A binder at this site had to solve two chemical problems at once. Exposed aromatic side chains offered nonpolar surface to cover, but they lay among acidic residues and loop backbone, whose polar groups cost energy to bury without a partner. The target was an ArsR family transcriptional regulator from Eubacterium, possibly a single domain of it, and the binder was a nanobody. All outcomes here are predictions drawn from modeled complexes, and neither the structures nor the binding were measured.

Target sequence: MITDILKTLSDPTRLRILNLLSHGEMCVCELEYLLGIKQSNLSKHLGILDRNHFIRRNRVNKFVFCQINEEGLHQYDFPGEILSLIQYEEPFCTDEQKYRDYQASPLTCDCLPILLLEDRLKEKRG

Starting nanobody: EVQLQASGGGLVQPGGSLRLSCAASGITGIIYLSSWYRQAPGKQREVVATISRIGLTRYQDSVEGRFTISRDMAKNTVYLQMNSLKPEDTAVYFCNARVVGDTVVQYWGQGTQVTVSS

A model of the two together, with the target as the first chain:
Amino acid sequence: MITDILKTLSDPTRLRILNLLSHGEMCVCELEYLLGIKQSNLSKHLGILDRNHFIRRNRVNKFVFCQINEEGLHQYDFPGEILSLIQYEEPFCTDEQKYRDYQASPLTCDCLPILLLEDRLKEKRG
Amino acid sequence: EVQLQASGGGLVQPGGSLRLSCAASGITGIIYLSSWYRQAPGKQREVVATISRIGLTRYQDSVEGRFTISRDMAKNTVYLQMNSLKPEDTAVYFCNARVVGDTVVQYWGQGTQVTVSS
């Protein structure tokens, strides 16, 4: 119902996911990298978005890709309006810049798990 | 061997139009994102337009409403229709494909020069 949609959209992380996916489908590793959150946290949010029909997930070989579910997103007008409003706010501006940097880079889903591990090791050593 | 062949650049007056083409050959996986980039002298390469596997398009703010990305899936060709061209659109334009198979790989086409001047 509409209250479930409002609850789904009231989370900053889920709005960040939807905003990133407005560029097209992305693999889970790309989302994890761009958002800077742990895989378990991301998985939880993706499950909520999927159950509420905002995204679809597709397996291609060993990769899981996420994309906007246009039918679910546009069931009401206000979810799309919210996404339009946030694009100039933080943290969405920073997400957009990171996405543009990523897009211009040679990075792909294959190399991101190694980079994510390296980031965690650097974080621990401080 | 995978190749992206970009073509269609040229010299045009302000307000004119060009259509860029990017034909892909040798692809053995699924193209899940196709993009056009441009790089002006002394500037960083920037994304201009993207089209996803399901047809979702996205444009840089400065070109939205003037440029249209499209594709012909049977020909593995992506197009960029550029209308109402401005001098600031002058750049080398590159096509890019992100392909998923056993791995995910990016492929780049060679650049095609677009020059908009009176």

Residues are numbered sequentially along each chain, not by an antibody scheme. In the starting model, the nanobody's CDR3 loop met the target's V60, F63 and F65 and the loop running from S105 to D110. CDR2 lay near the target's S22, H23, E25 and Q67, while CDR1 contributed Y32. Each step mutated the current lead, the best design so far, and was judged against it.

The first step, I30P+R58F, was predicted to weaken binding greatly. The nanobody's I30, in CDR1, had only grazed the target's V60, but R58, in CDR2, had hydrogen-bonded to the target's S22 and H23. Phenylalanine cannot make those bonds, and proline restricts a loop's backbone, so either could have been responsible. The variant could not be placed with confidence and was dropped.

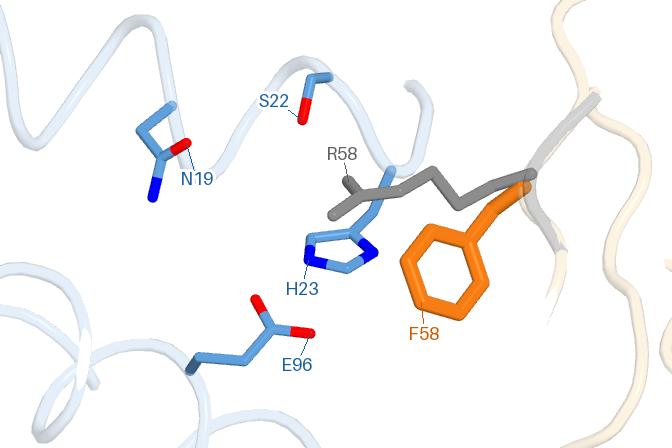
R58F is overlaid on the earlier pose near target S22 and H23, with the old side chain gray, the new one orange and target residues blue. Only one of the repeated predictions is pictured each time, with dashes for its possible hydrogen bonds; only those that persist from model to model count as bonds in the text.

With R98Y, predicted binding was weaker. This CDR3 arginine had formed a salt bridge with the target's E30, packed against and hydrogen-bonded to Y102, and bonded to the backbone of L107. No reliable pose emerged for tyrosine, which presumably could not replace a charged group that donates several hydrogen bonds at once.

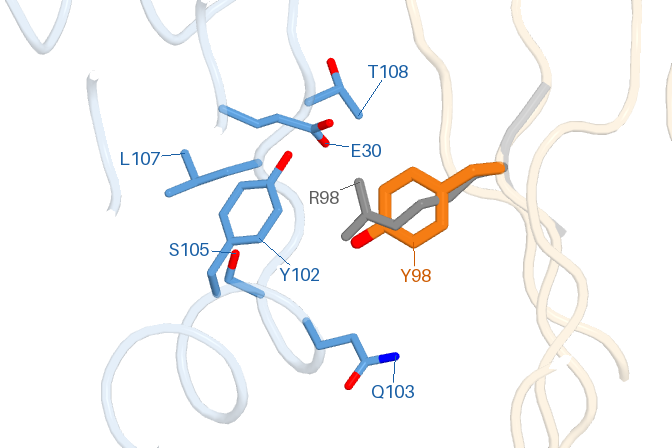
R98Y is overlaid on the earlier pose among target E30, Y102 and L107.

T50Y+R53S+I54L, all in CDR2, was computed to be strongly unfavorable. It put a large ring where T50 had skimmed the target's H23 and Q103, removed the charge that paired R53 with the target's E25, and reshaped the side chain resting on the target's Q67. The lost salt bridge was a plausible cause, but three simultaneous changes and an uncertain pose left the question open.

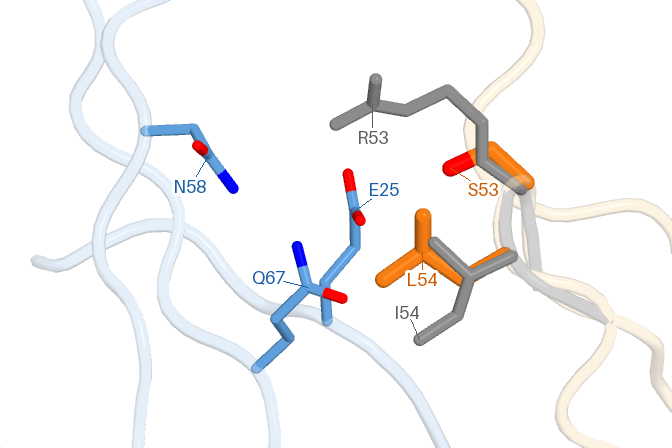
I54L and R53S are overlaid on the earlier pose beside target E25 and Q67.

The L56Q+V104L variant was expected to be a weaker binder. L56 sat at the CDR2 edge of the interface. The nanobody's V104, in CDR3, was more deeply involved, packing against the target's F63, T108 and C109 while its backbone bonded to T108 and D110. A longer side chain might have disturbed that register, although no dependable structure showed it and the glutamine could also have mattered.

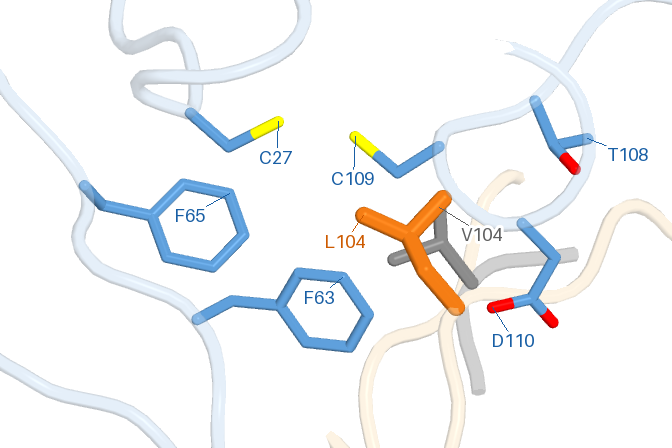
V104L is shown with target F63, T108, C109 and D110.

I54L+T103A came out inferior by the score. The nanobody's I54 had rested on the target's Q67, and its CDR3 residue T103 on the target's D110. Leucine moves the side-chain branch and alanine offers less surface, so either contact may have loosened. The models did not settle on a pose, and the starting design remained the current lead.

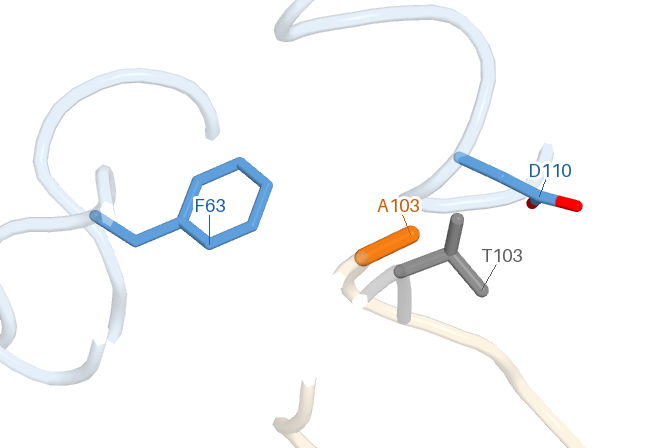
T103A is shown beside target F63 and D110.

R98I was predicted to weaken binding severely, and its placement was uncertain. Isoleucine has neither the charge to pair with the target's E30 nor donors for Y102 and the L107 backbone. Tyrosine, which keeps a ring and a hydroxyl, had cost less, consistent with a site that needed reach and polarity.

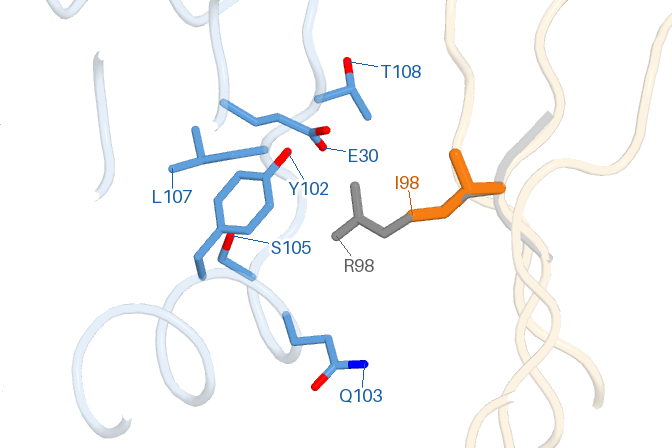
R98I is overlaid on the earlier pose near target E30, Y102 and L107.

For I54F, predicted binding was stronger. Isoleucine had packed only against the target's Q67, whereas phenylalanine kept that contact and also reached E25. Its broad face probably covered more of these two side chains, a reminder that polar residues offer packing surface too. This variant became the current lead.

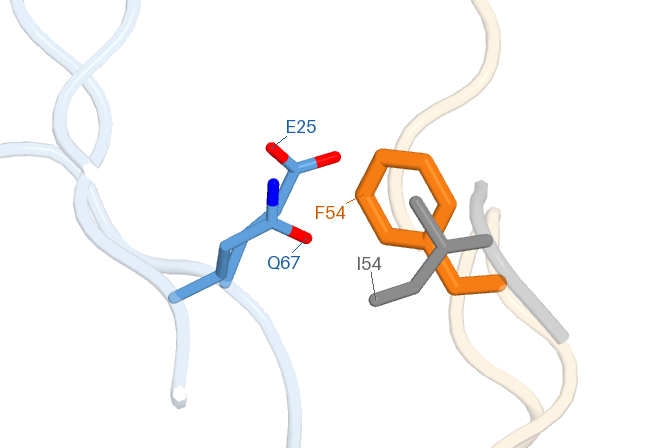
I54F is shown with target E25 and Q67.

L56F, made on that background, was computed to be highly unfavorable. The nanobody's L56 had been lying against the target's S22. No trustworthy pose was found for the phenylalanine, so the reason is an inference: a wide, rigid ring may not have fitted against this part of the target.

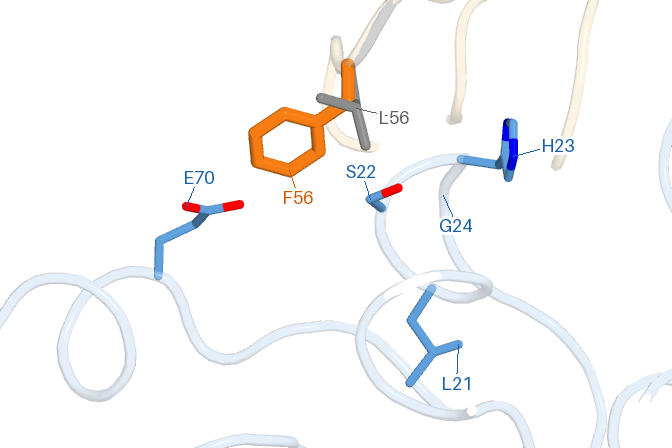
L56F is overlaid on the earlier pose near target L21, S22 and E70.

The S35A+V104N design was expected to be a much weaker binder. S35, in CDR1, had made only glancing contact with the target's Q103. Asparagine at nanobody position 104 brought a polar amide to where valine had packed against the target's F63, T108 and C109. That mismatch seemed the likelier cause, but the pose was unresolved and neither mutation was tried alone.

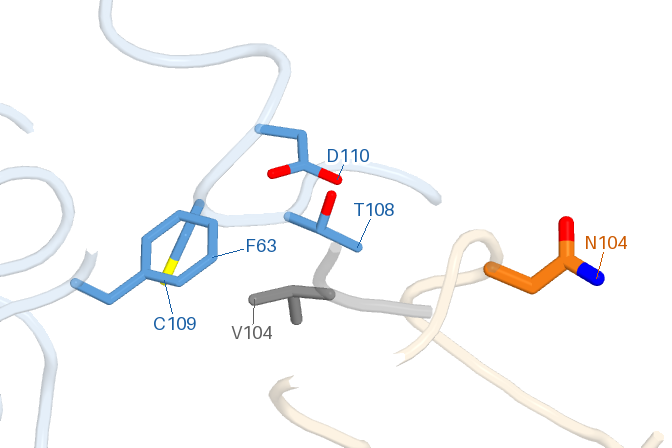
V104N is overlaid on the earlier pose among target F63, T108, C109 and D110.

F54Q+Q106S was predicted to strengthen binding. The new Q54 still packed on the target's Q67, and its amide hydrogen-bonded to E25, which the ring had merely touched. In CDR3, the shorter S106 lost glutamine's bond to the backbone of the target's S105 and only brushed T108. Elsewhere, the nanobody's R98 gained bonds to the backbone of the target's Y102 and Q103, and the nanobody's W108 packed on the target's A104. The gain could not be assigned to one mutation, and both entered the current lead.

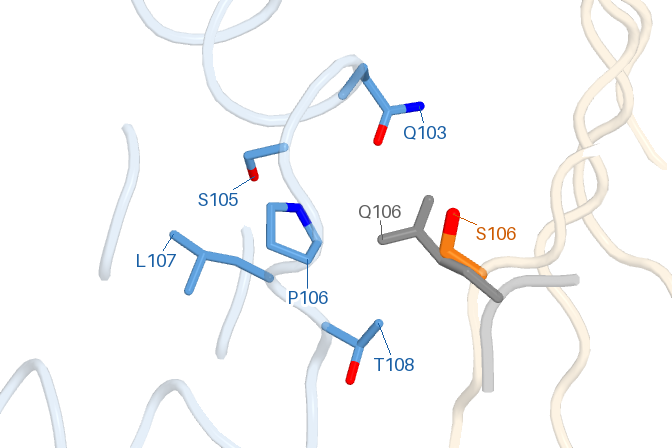
Q106S is shown beside target S105, L107 and T108.

Y32D proved far inferior by the score and gave no credible pose. In the current lead, this CDR1 tyrosine packed against the target's E25 and F65 and hydrogen-bonded to E30. Aspartate removed the ring and introduced a negative charge near two glutamates, so lost packing and repulsion probably acted together.

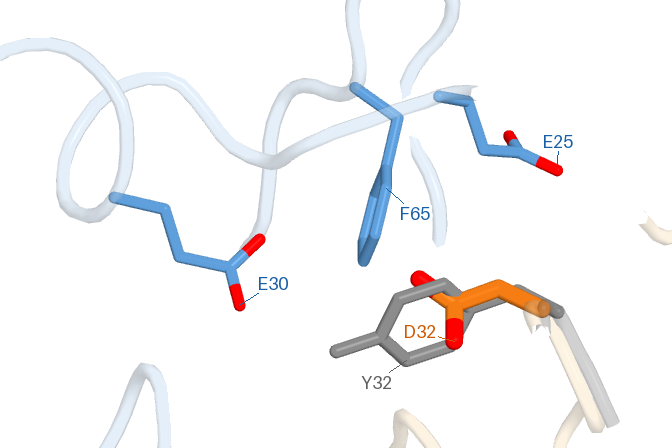
Y32D is overlaid on the earlier pose with target E25, E30 and F65.

The pair L56R+R58K was computed to be favorable. Like leucine, R56 packed on the target's S22, but it added a hydrogen bond to that residue's backbone and a salt bridge with the target's E70. K58 preserved arginine's packing on the target's S22 and H23, bonding to S22 itself where R58 had bonded to its backbone. The new charge pair offered a reasonable explanation, though the lysine may have contributed. Both were carried forward.

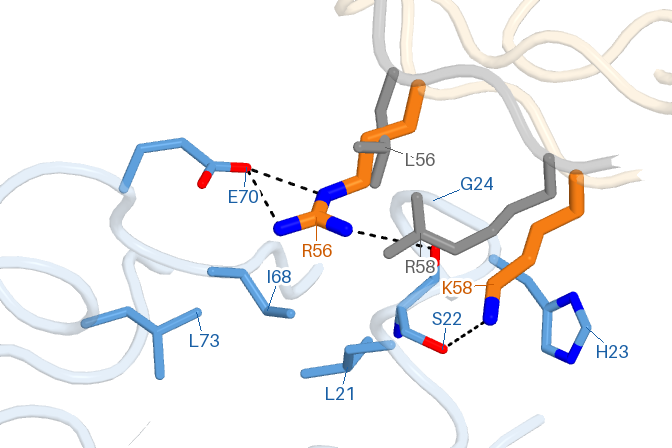
L56R and R58K are shown with target S22, H23 and E70.

Y32L+R98H made predicted binding far weaker. Leucine lacked the ring and hydroxyl with which Y32 had engaged the target's E25, F65 and E30. Histidine, shorter than arginine and mostly neutral, was unlikely to span the target's E30, Y102, Q103 and L107 as R98 had. Both partners of the target's E30 changed together, and with no convincing pose their effects could not be separated.

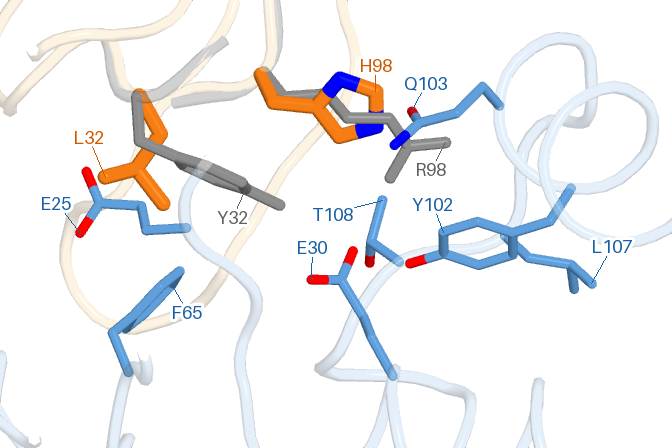
R98H and Y32L are overlaid on the earlier pose near target E25, E30, F65 and Y102.

V100I+V104I was predicted to weaken binding sharply, although it added just one carbon at each CDR3 position. The nanobody's V100 had packed against the target's V60, F63 and F65, and its V104 against F63, T108 and C109. The variant could not be positioned reliably. At least one valine apparently had little room to spare, so a chemically conservative change was not necessarily a geometrically conservative one.

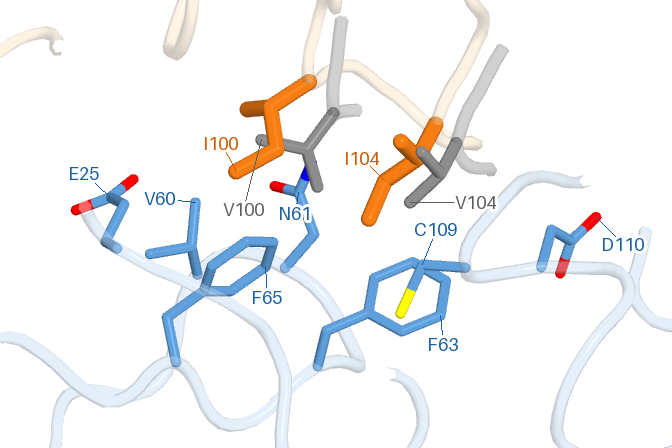
V104I and V100I are shown among target V60, F63, F65 and C109.

G101R was expected to be a weaker binder. The CDR3 backbone hydrogen bond to the target's N61 survived, and arginine added no contact, so the contacts did not explain the loss. Glycine may have allowed a loop conformation that a residue with a side chain adopts less easily.

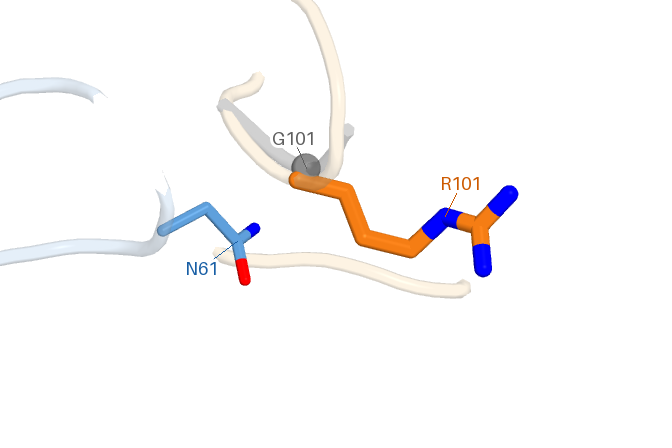
G101R is shown next to target N61.

R56V was computed to be unfavorable. Valine made only faint contact with the target's S22 and E70, giving up arginine's packing, backbone hydrogen bond and salt bridge. This single change suggested that, on this background, arginine contributed something that a short nonpolar side chain could not. The current lead kept R56.

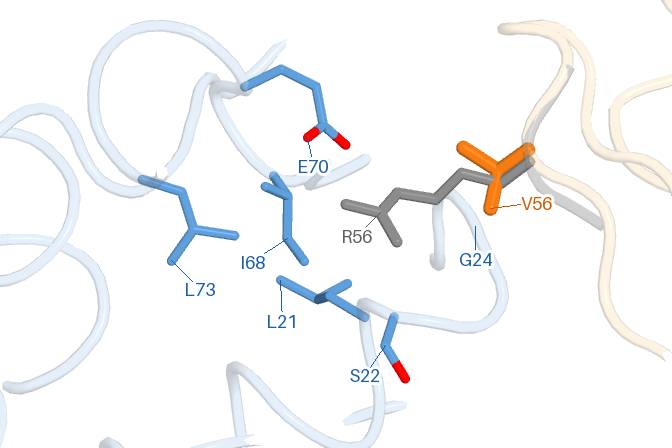
R56V is shown near target S22 and E70.

S52A+R56I+S106Q was superior by the score and became the current lead. In CDR2, A52 skimmed the target's H23 and G24 just as serine had. I56 gave up arginine's interactions for light contact with the target's L21 through G24 and E70. The restored Q106 again hydrogen-bonded to the backbone of the target's S105. That bond may have helped, but the contacts did not fully explain a gain that came despite losing a salt bridge, and no one mutation could be credited.

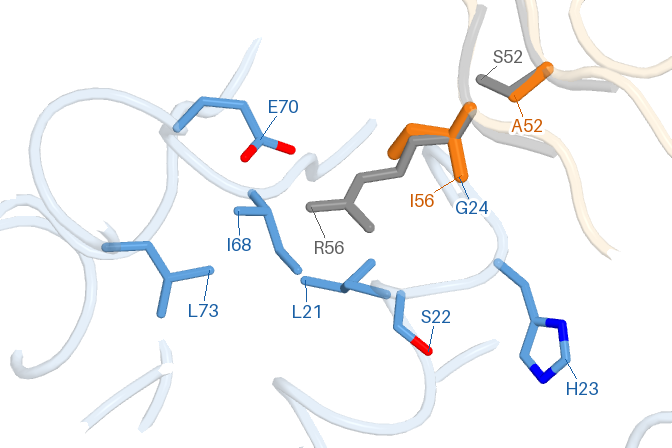
R56I and S52A are shown with target L21, S22, H23, G24 and E70.

This design was the best overall. It differed from the start by S52A+I54Q+L56I+R58K, was expected to be a much stronger binder, and had a confidently modeled interface.

Final nanobody: EVQLQASGGGLVQPGGSLRLSCAASGITGIIYLSSWYRQAPGKQREVVATIARQGITKYQDSVEGRFTISRDMAKNTVYLQMNSLKPEDTAVYFCNARVVGDTVVQYWGQGTQVTVSS

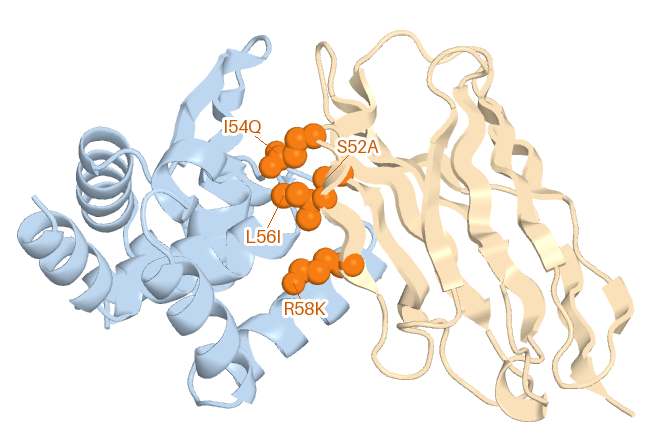
The whole final complex is shown with the target pale blue, the binder pale orange and side chains that differ from the start as orange spheres.

For this target, the predictions favored a conserved core of CDR3 and CDR1 contacts. The nanobody's V100 and V104 supplied compact nonpolar side chains around the target's F63, and G101 and V104 made backbone hydrogen bonds. Its Y32 provided a ring for the target's E25 and F65 and a hydroxyl for E30. Position 98 favored arginine, which bonded to the target's Y102 and L107, although its salt bridge with E30 was absent from the final model. The nanobody's R53 paired with the target's E25, its T103 rested on D110, and its Y37 and Q106 bonded to target backbone, but none of these was tested alone.

The predicted gains involved CDR2. Position 54 accepted phenylalanine or glutamine against the target's Q67, and position 58 suited a long hydrogen-bond donor beside the target's S22 and H23. Position 56 accommodated arginine or, alongside other changes, isoleucine, so a salt bridge with the target's E70 appeared optional. The predictions argued against phenylalanine or valine at nanobody position 56, aspartate at 32, replacing R98, arginine at 101, and enlarging the two CDR3 valines together.